# Stepwise changes to a minibinder against a Thermofilum Lrp/AsnC family regulator

The target is an Lrp/AsnC family transcriptional regulator from Thermofilum sp.

Target sequence: MKRYVLAFVLANIRTGMEYDVISEVKKIDGVKEAYITYGAWDAIIRVEVSSLSELDKVVTMIRSIQGVEYTTTLVGV

Starting binder sequence: SEFEKFAKKQMKKIENDPNISEEDKQMINILSGLVRELGDEELEEKFKELQEKFVNGEGTREDIKEVFEKLKEKKPGLGKIFLKIFFPQ

Structure prediction before any mutation:
């Protein structure tokens, strides 16, 4: 029985703002971990929320952070 | 793409199989998205093999780990993070 929606938000972040964005992302309810990465994406953000509707709210909040340029969401459900 | 259509069909079969654990379904779904975003032909083939094993009732947690290990070979940072998350020490 599933108790939450698991998702990973992959983000591109403006050069020089990576740590500021990670700090802001970690404040969002539902964000469990956030990692700076290298290559095609600048960050991986693990999200666990109660519903797809709550996931959409979290993704919107992430996209609103200054420095977040592009995101894509991978959903585990 | 032809990979995306195939993978989506196989994923529906996996999602509907009550014999596959929810944890395995979550990991396979995440891999499906990662492989789609990366577009790497070797990863696509490895993932198709994984899906076929699960559809045939032969899939294991280790088979899932092997695809994440291949991901790490192609994208070390990304793969290390997912292996840490799903297969911690």
């Amino acid at each position: 029985m599933k108790r939450y929606v698991l998702a990973f938000v992959l983000a591109n972040i403006r050069t020089g703002m990576e740590y500021d964005v990670i700090s802001e992302v970690k404040k969002i309810d539902g964000v469990k971990e956030a990692y700076i990465t290298y290559g095609a994406w600048d960050a991986i953000i693990r999200v666990e929320v109660s519903s797809l509707s709550e996931l959409d709210k979290v993704v919107t909040m992430i996209r609103s952070i200054q420095g977040v340029e592009y995101t894509t969401t991978l959903v585990g459900v | 793409s032809e990979f995306e259509k195939f993978a989506k069909k196989q994923m529906k079969k996996i999602e509907n199989d009550p014999n596959i654990s929810e944890e395995d379904k979550q990991m396979i779904n995440i891999l499906s998205g990662l492989v789609r975003e990366l577009g790497d032909e070797e990863l696509e083939e490895k993932f198709k093999e994984l899906q076929e094993k699960f559809v045939n009732g032969e899939g294991t947690r280790e088979d899932i780990k092997e695809v994440f290990e291949k991901l790490k070979e192609k994208k070390p940072g990304l793969g290390k993070i997912f292996l840490k998350i799903f297969f911690p020490q």

Every structure and binding outcome described here is computed, and none comes from an experiment.

## Step 1: I81L+K84P

The binder carrying I81L+K84P is predicted to bind far more loosely than the starting design. In helix 5 of the binder, I81 originally rests against target Y35 and I44, while K84 only grazes Y35. The variant cannot be placed reliably on the target. Proline may disrupt the helix, and leucine may fit less well than isoleucine, but their effects cannot be separated. Both changes are dropped.

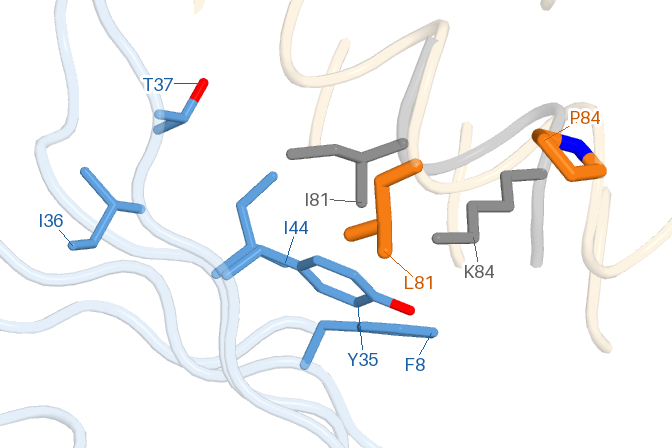
I81L+K84P is overlaid on the earlier pose near target F8, Y35, T37 and I44, with old side chains in gray, new ones in orange and target residues in blue. In every panel, a dashed line is a polar contact in that particular model; the text counts only contacts that most of the models share.

## Step 2: E22F+E37V

E22F+E37V merits attention because it improves predicted binding. Both positions lie in binder helix 2. E22 has no consistent partner, whereas F22 reaches target K2. E37 lies against target T72 and hydrogen-bonds to it, whereas V37 loses that bond and just brushes T72 and L74. The gain may come from the new aromatic contact or from removing a charge beside a nonpolar surface, and neither change can be credited alone. Both enter the working design.

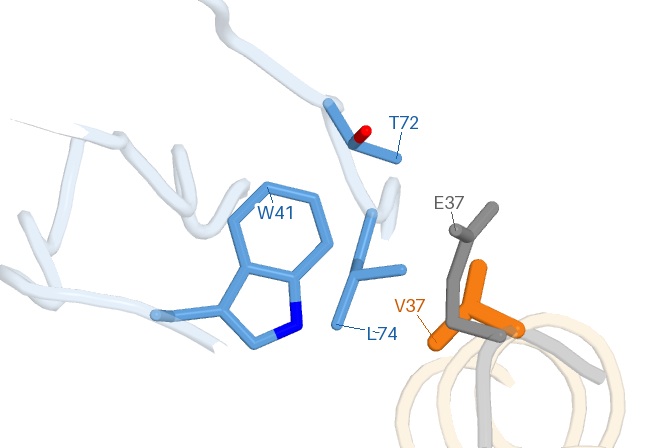
E37V is shown with target W41, T72 and L74.

## Step 3: I30V

With I30V, binding is expected to decrease relative to the working design. I30, in binder helix 2, spans target F8, L74, V75 and G76. Valine, one carbon smaller, keeps only the contact with F8. This suggests that the site depends on the particular reach and shape of isoleucine, which is retained.

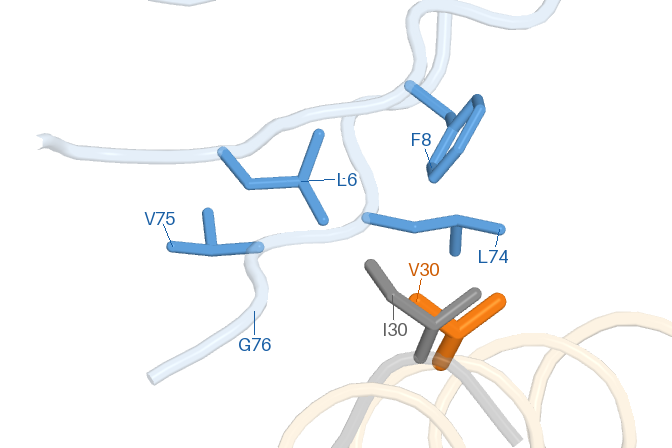
I30V is shown with target L6, F8, L74, V75 and G76.

## Step 4: F22W

The F22W variant is predicted to bind about as tightly as the working design. Binder F22 touches target K2, and the larger tryptophan extends across M1, K2, R3 and Y4. Elsewhere, binder E15 and Q26 pick up target V77, with Q26 hydrogen-bonding to its backbone, while binder I30 loses target G76. The broader footprint brings no clear benefit, perhaps because contacts with a chain end contribute little. F22 stays.

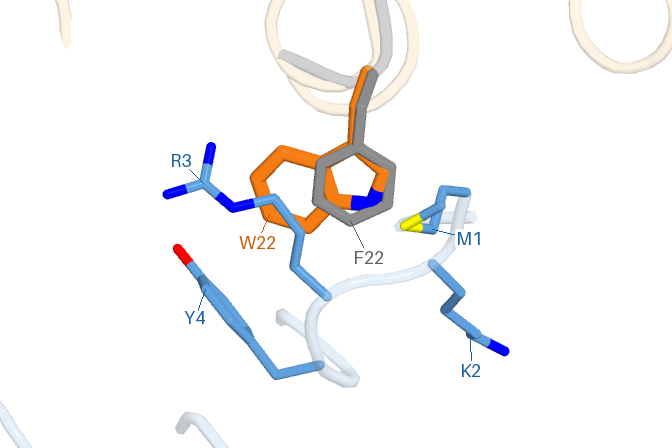
F22W is shown with target M1, K2, R3 and Y4.

## Step 5: Q26W+L78Y

Q26W+L78Y is of interest because it severely impairs predicted binding. Binder Q26, in helix 2, sits against target Y4 and L6, and binder L78, in helix 5, meets target I44. With larger aromatic residues at both positions, no dependable complex is obtained. Crowding is a plausible cause, although this step cannot show at which site. Neither change is kept.

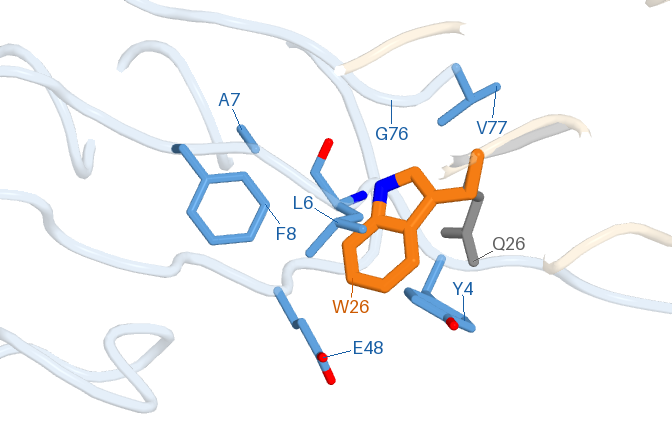
Q26W is overlaid on the earlier pose, with target residues including Y4, L6, G76 and V77.

## Step 6: E23I

Once E23I is introduced, binding is expected to fall sharply. E23, in binder helix 2, makes no lasting contact with the target, yet the isoleucine variant has no well-defined binding position. The contacts do not explain this. Glutamate may support the helix or offer a favorable charge near target K2, and it is retained.

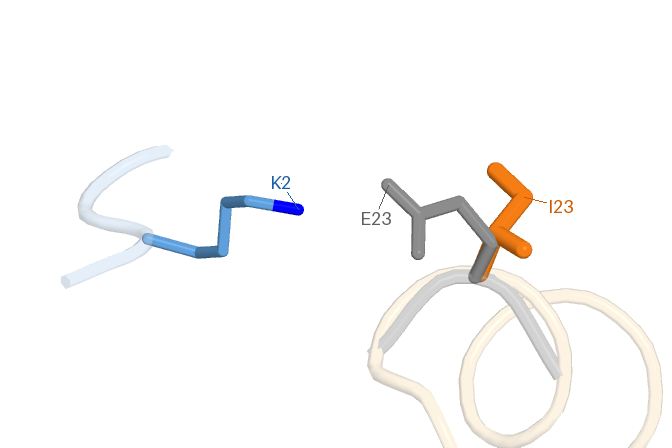
E23I is overlaid on the earlier pose beside target K2.

## Step 7: F82Y

F82Y yields a binder predicted to be much weaker than the working design. F82, in binder helix 5, lies against the nonpolar side chains of target F8 and I44. Tyrosine adds only a hydroxyl group, but the placement of the binder becomes uncertain. The site probably has neither room nor a hydrogen-bonding partner for that group. F82 stays.

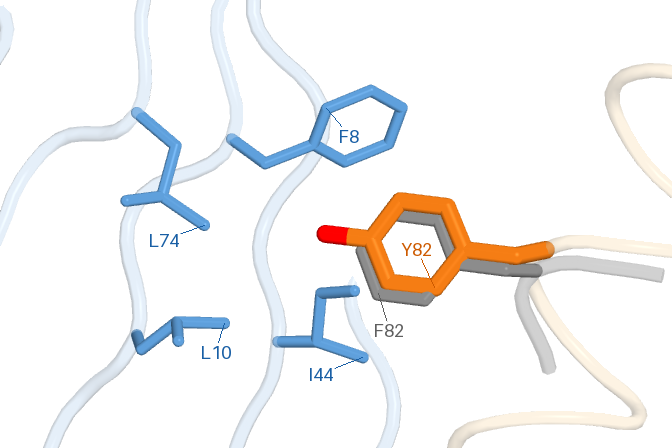
F82Y is shown with target F8, L10, I44 and L74.

## Step 8: N29D

N29D deserves a look because it impairs predicted binding. N29, in binder helix 2, touches target G76 and hydrogen-bonds to its backbone. D29 still touches G76 but bonds to the backbone of target V77 instead. Aspartate lacks the hydrogen-bond donor of asparagine and adds a negative charge beside the end of the target chain, either of which could account for the loss. N29 is retained.

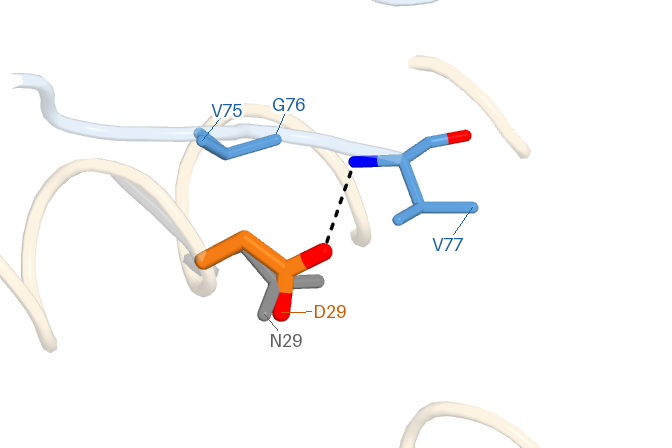
N29D is shown with target V75, G76 and V77.

## Step 9: I30K

For I30K, binding is expected to drop far below that of the working design. Binder I30 covers target F8, L74, V75 and G76, whereas the lysine variant finds no convincing arrangement on the target. A positive charge is probably costly to bury on this largely nonpolar patch. The change is discarded.

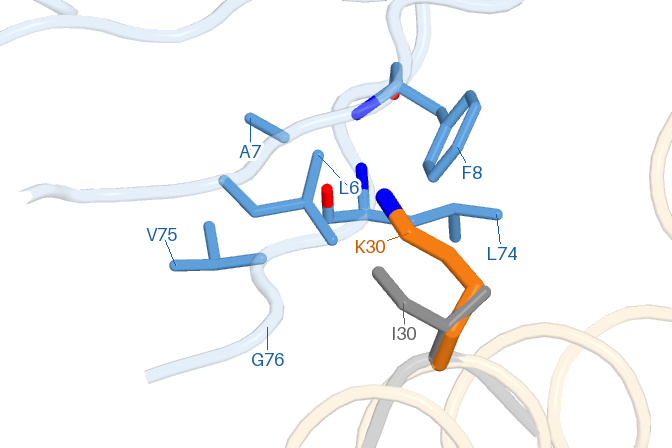
I30K is overlaid on the earlier pose, with target residues including F8, L74, V75 and G76.

## Step 10: I30E

The I30E variant is predicted to be a far looser binder than the working design. Glutamate replaces the same helix 2 isoleucine, and again no reliable complex emerges. Since both charges fare badly, the patch formed by target F8, L74, V75 and G76 appears to need a nonpolar partner. Binder I30 remains.

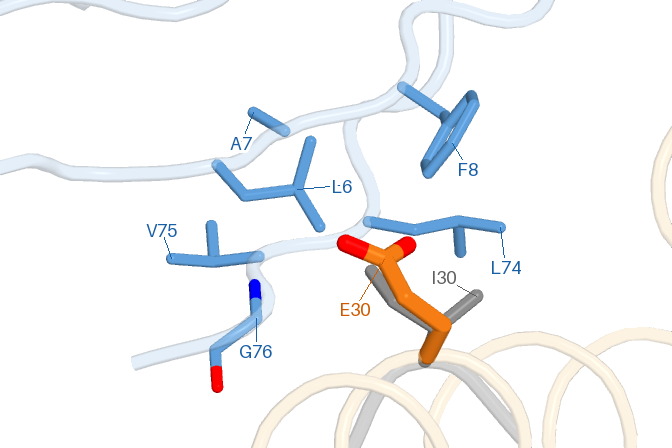
I30E is overlaid on the earlier pose, with target residues including F8, L74, V75 and G76.

## Step 11: F22D+F86M

F22D+F86M is notable because it greatly weakens predicted binding. Binder F22 contacts target K2, and binder F86, in helix 5, lies against target L6 and F8. Without these rings, the binder cannot be positioned with confidence. Flexible methionine may be a poor substitute for a flat ring, and aspartate may be unfavorable in helix 2, but the loss cannot be assigned to either. Both phenylalanines stay.

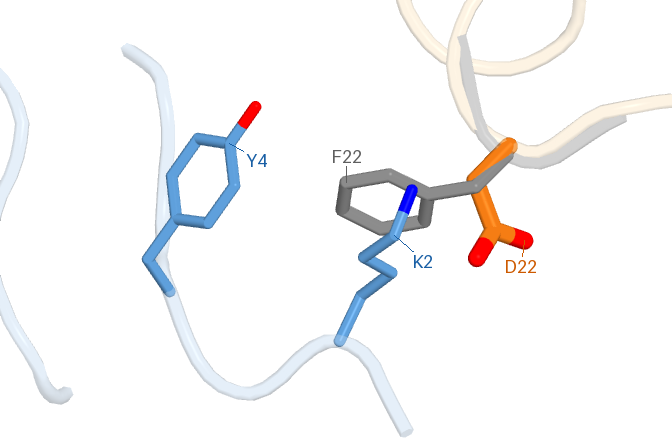
F22D is overlaid on the earlier pose near target K2 and Y4.

## Step 12: K75H

With K75H in place, binding is expected to increase relative to the working design. Position 75 lies in a binder loop, and neither lysine nor histidine makes steady contact with the target. New contacts appear elsewhere: binder F22 and Q26 reach target V77, and binder K84 meets target Y35. The effect is presumably indirect, perhaps a small adjustment in how the helices sit. H75 joins the working design.

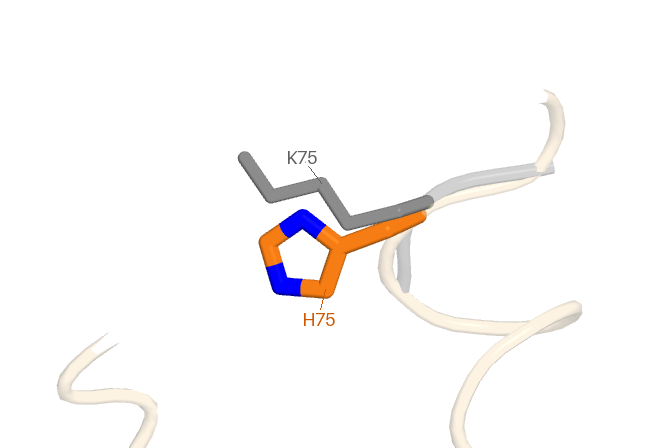
K75H is shown with no target residue near enough to be drawn.

## Step 13: I30L

I30L produces a binder predicted to hold the target far less tightly than the working design. Like binder I30, L30 touches target F8, L74, V75 and G76, and it also reaches L6. Meanwhile, binder Q26 loses target V77. These contacts alone do not explain so large a drop. Leucine branches farther from the backbone and may seat helix 2 differently, which suggests that nonpolar character is insufficient without the shape of isoleucine. I30 is kept.

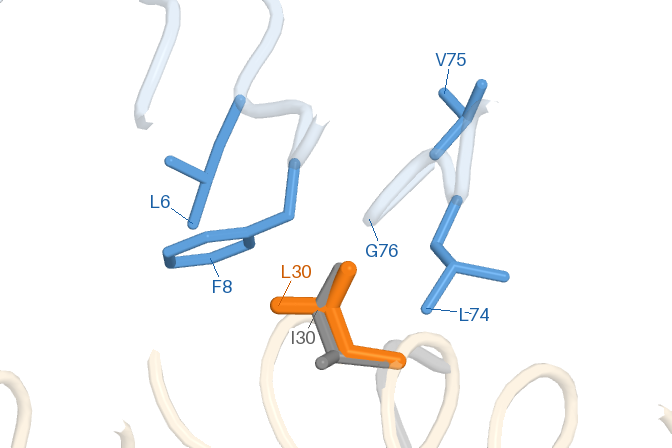
I30L is shown with target L6, F8, L74, V75 and G76.

## Step 14: L78I

L78I merits a look because it strengthens predicted binding. In binder helix 5, both leucine and isoleucine rest against target W41 and I44, and the neighboring binder I81 now also touches target T37. Size and polarity are unchanged, so the different branching probably lets this end of the helix settle more snugly. I78 is carried forward.

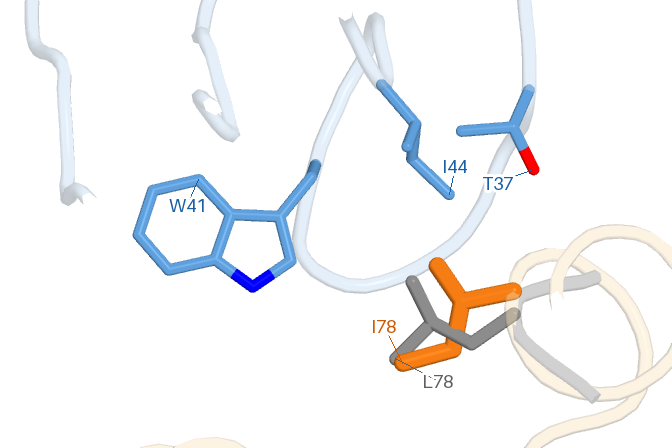
L78I is shown with target T37, W41 and I44.

## Step 15: Q26W

When Q26W is made on its own, binding is expected to decrease steeply. Binder Q26 now touches target L6, G76 and V77 and hydrogen-bonds to the V77 backbone. The tryptophan variant has no trustworthy placement, probably because the bulky ring cannot reproduce the fit of a slender, polar side chain. This change may therefore have been enough to cause the loss in step 5, leaving the effect of L78Y unknown. Q26 stays.

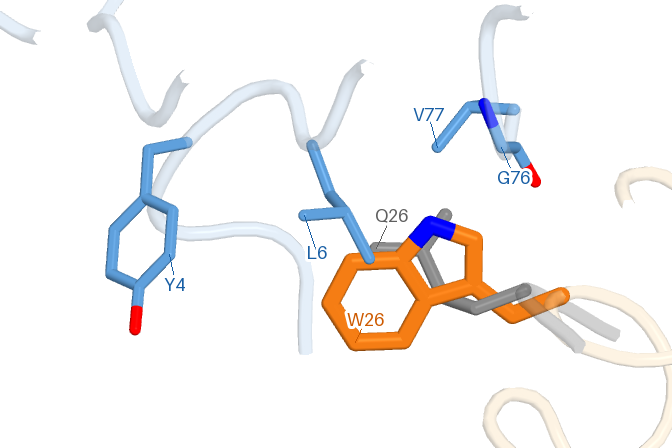
Q26W is shown with target Y4, L6, G76 and V77.

## Step 16: I85V

The I85V variant is predicted to bind more loosely than the working design. I85, in binder helix 5, bridges target F8 and Y35, whereas valine reaches only F8. As at binder position 30, the smaller side chain seems to leave part of the target surface uncovered. I85 is retained.

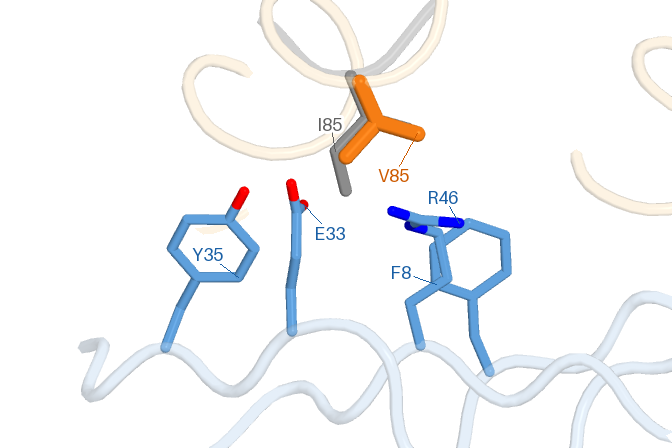
I85V is shown with target F8, E33, Y35 and R46.

## Final design

The best design overall carries E22F+E37V+K75H+L78I. It is predicted to bind far better than the starting design, and its interface is modelled with confidence.

Final binder sequence: SEFEKFAKKQMKKIENDPNISFEDKQMINILSGLVRVLGDEELEEKFKELQEKFVNGEGTREDIKEVFEKLKEKHPGIGKIFLKIFFPQ

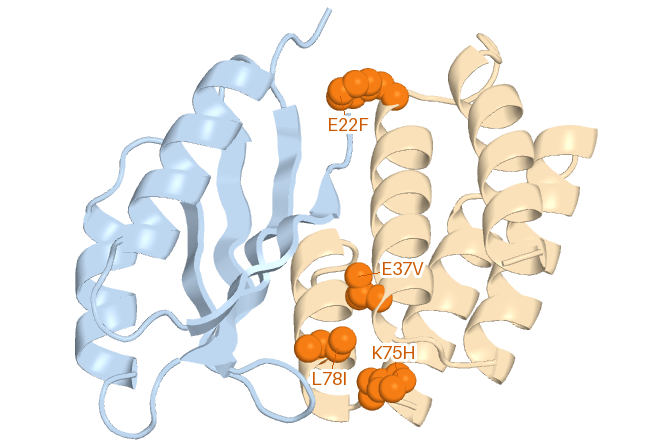
The final complex is shown with the target in pale blue, the binder in pale orange and the side chains that differ from the start as orange spheres.

## What the target wants from a binder

The predictions favor closely fitted nonpolar side chains on the target's strands, centered on F8. From binder helix 2, I30 covers target F8, L74, V75 and G76, with L34 also meeting L74. From helix 5, F82, I85 and F86 converge on target F8, while I78 and I81 cover target I44 and, between them, Y35, T37 and W41. Isoleucine is preferred over every alternative tried at binder position 30, over leucine at 78 and over valine at 85. Phenylalanine is preferred over tyrosine at 82.

At the rim, the predictions favor neutral amides, binder Q26 and N29, against target G76 and V77. The backbone of binder G77 adds a hydrogen bond to target T37. Either phenylalanine or tryptophan serves at binder position 22, although the benefit of F22 is not separated from that of V37. Binder E23 and H75 are also favored, despite making no steady contact.

The changes to avoid in the binder are charge or altered shape at 30, a smaller side chain at 85, a hydroxyl at 82, tryptophan at 26, aspartate at 29 and isoleucine at 23. I81L+K84P and F22D+F86M are disfavored as pairs. Overall, predicted binding appears to depend more on exact fit than on how much of the target a side chain touches.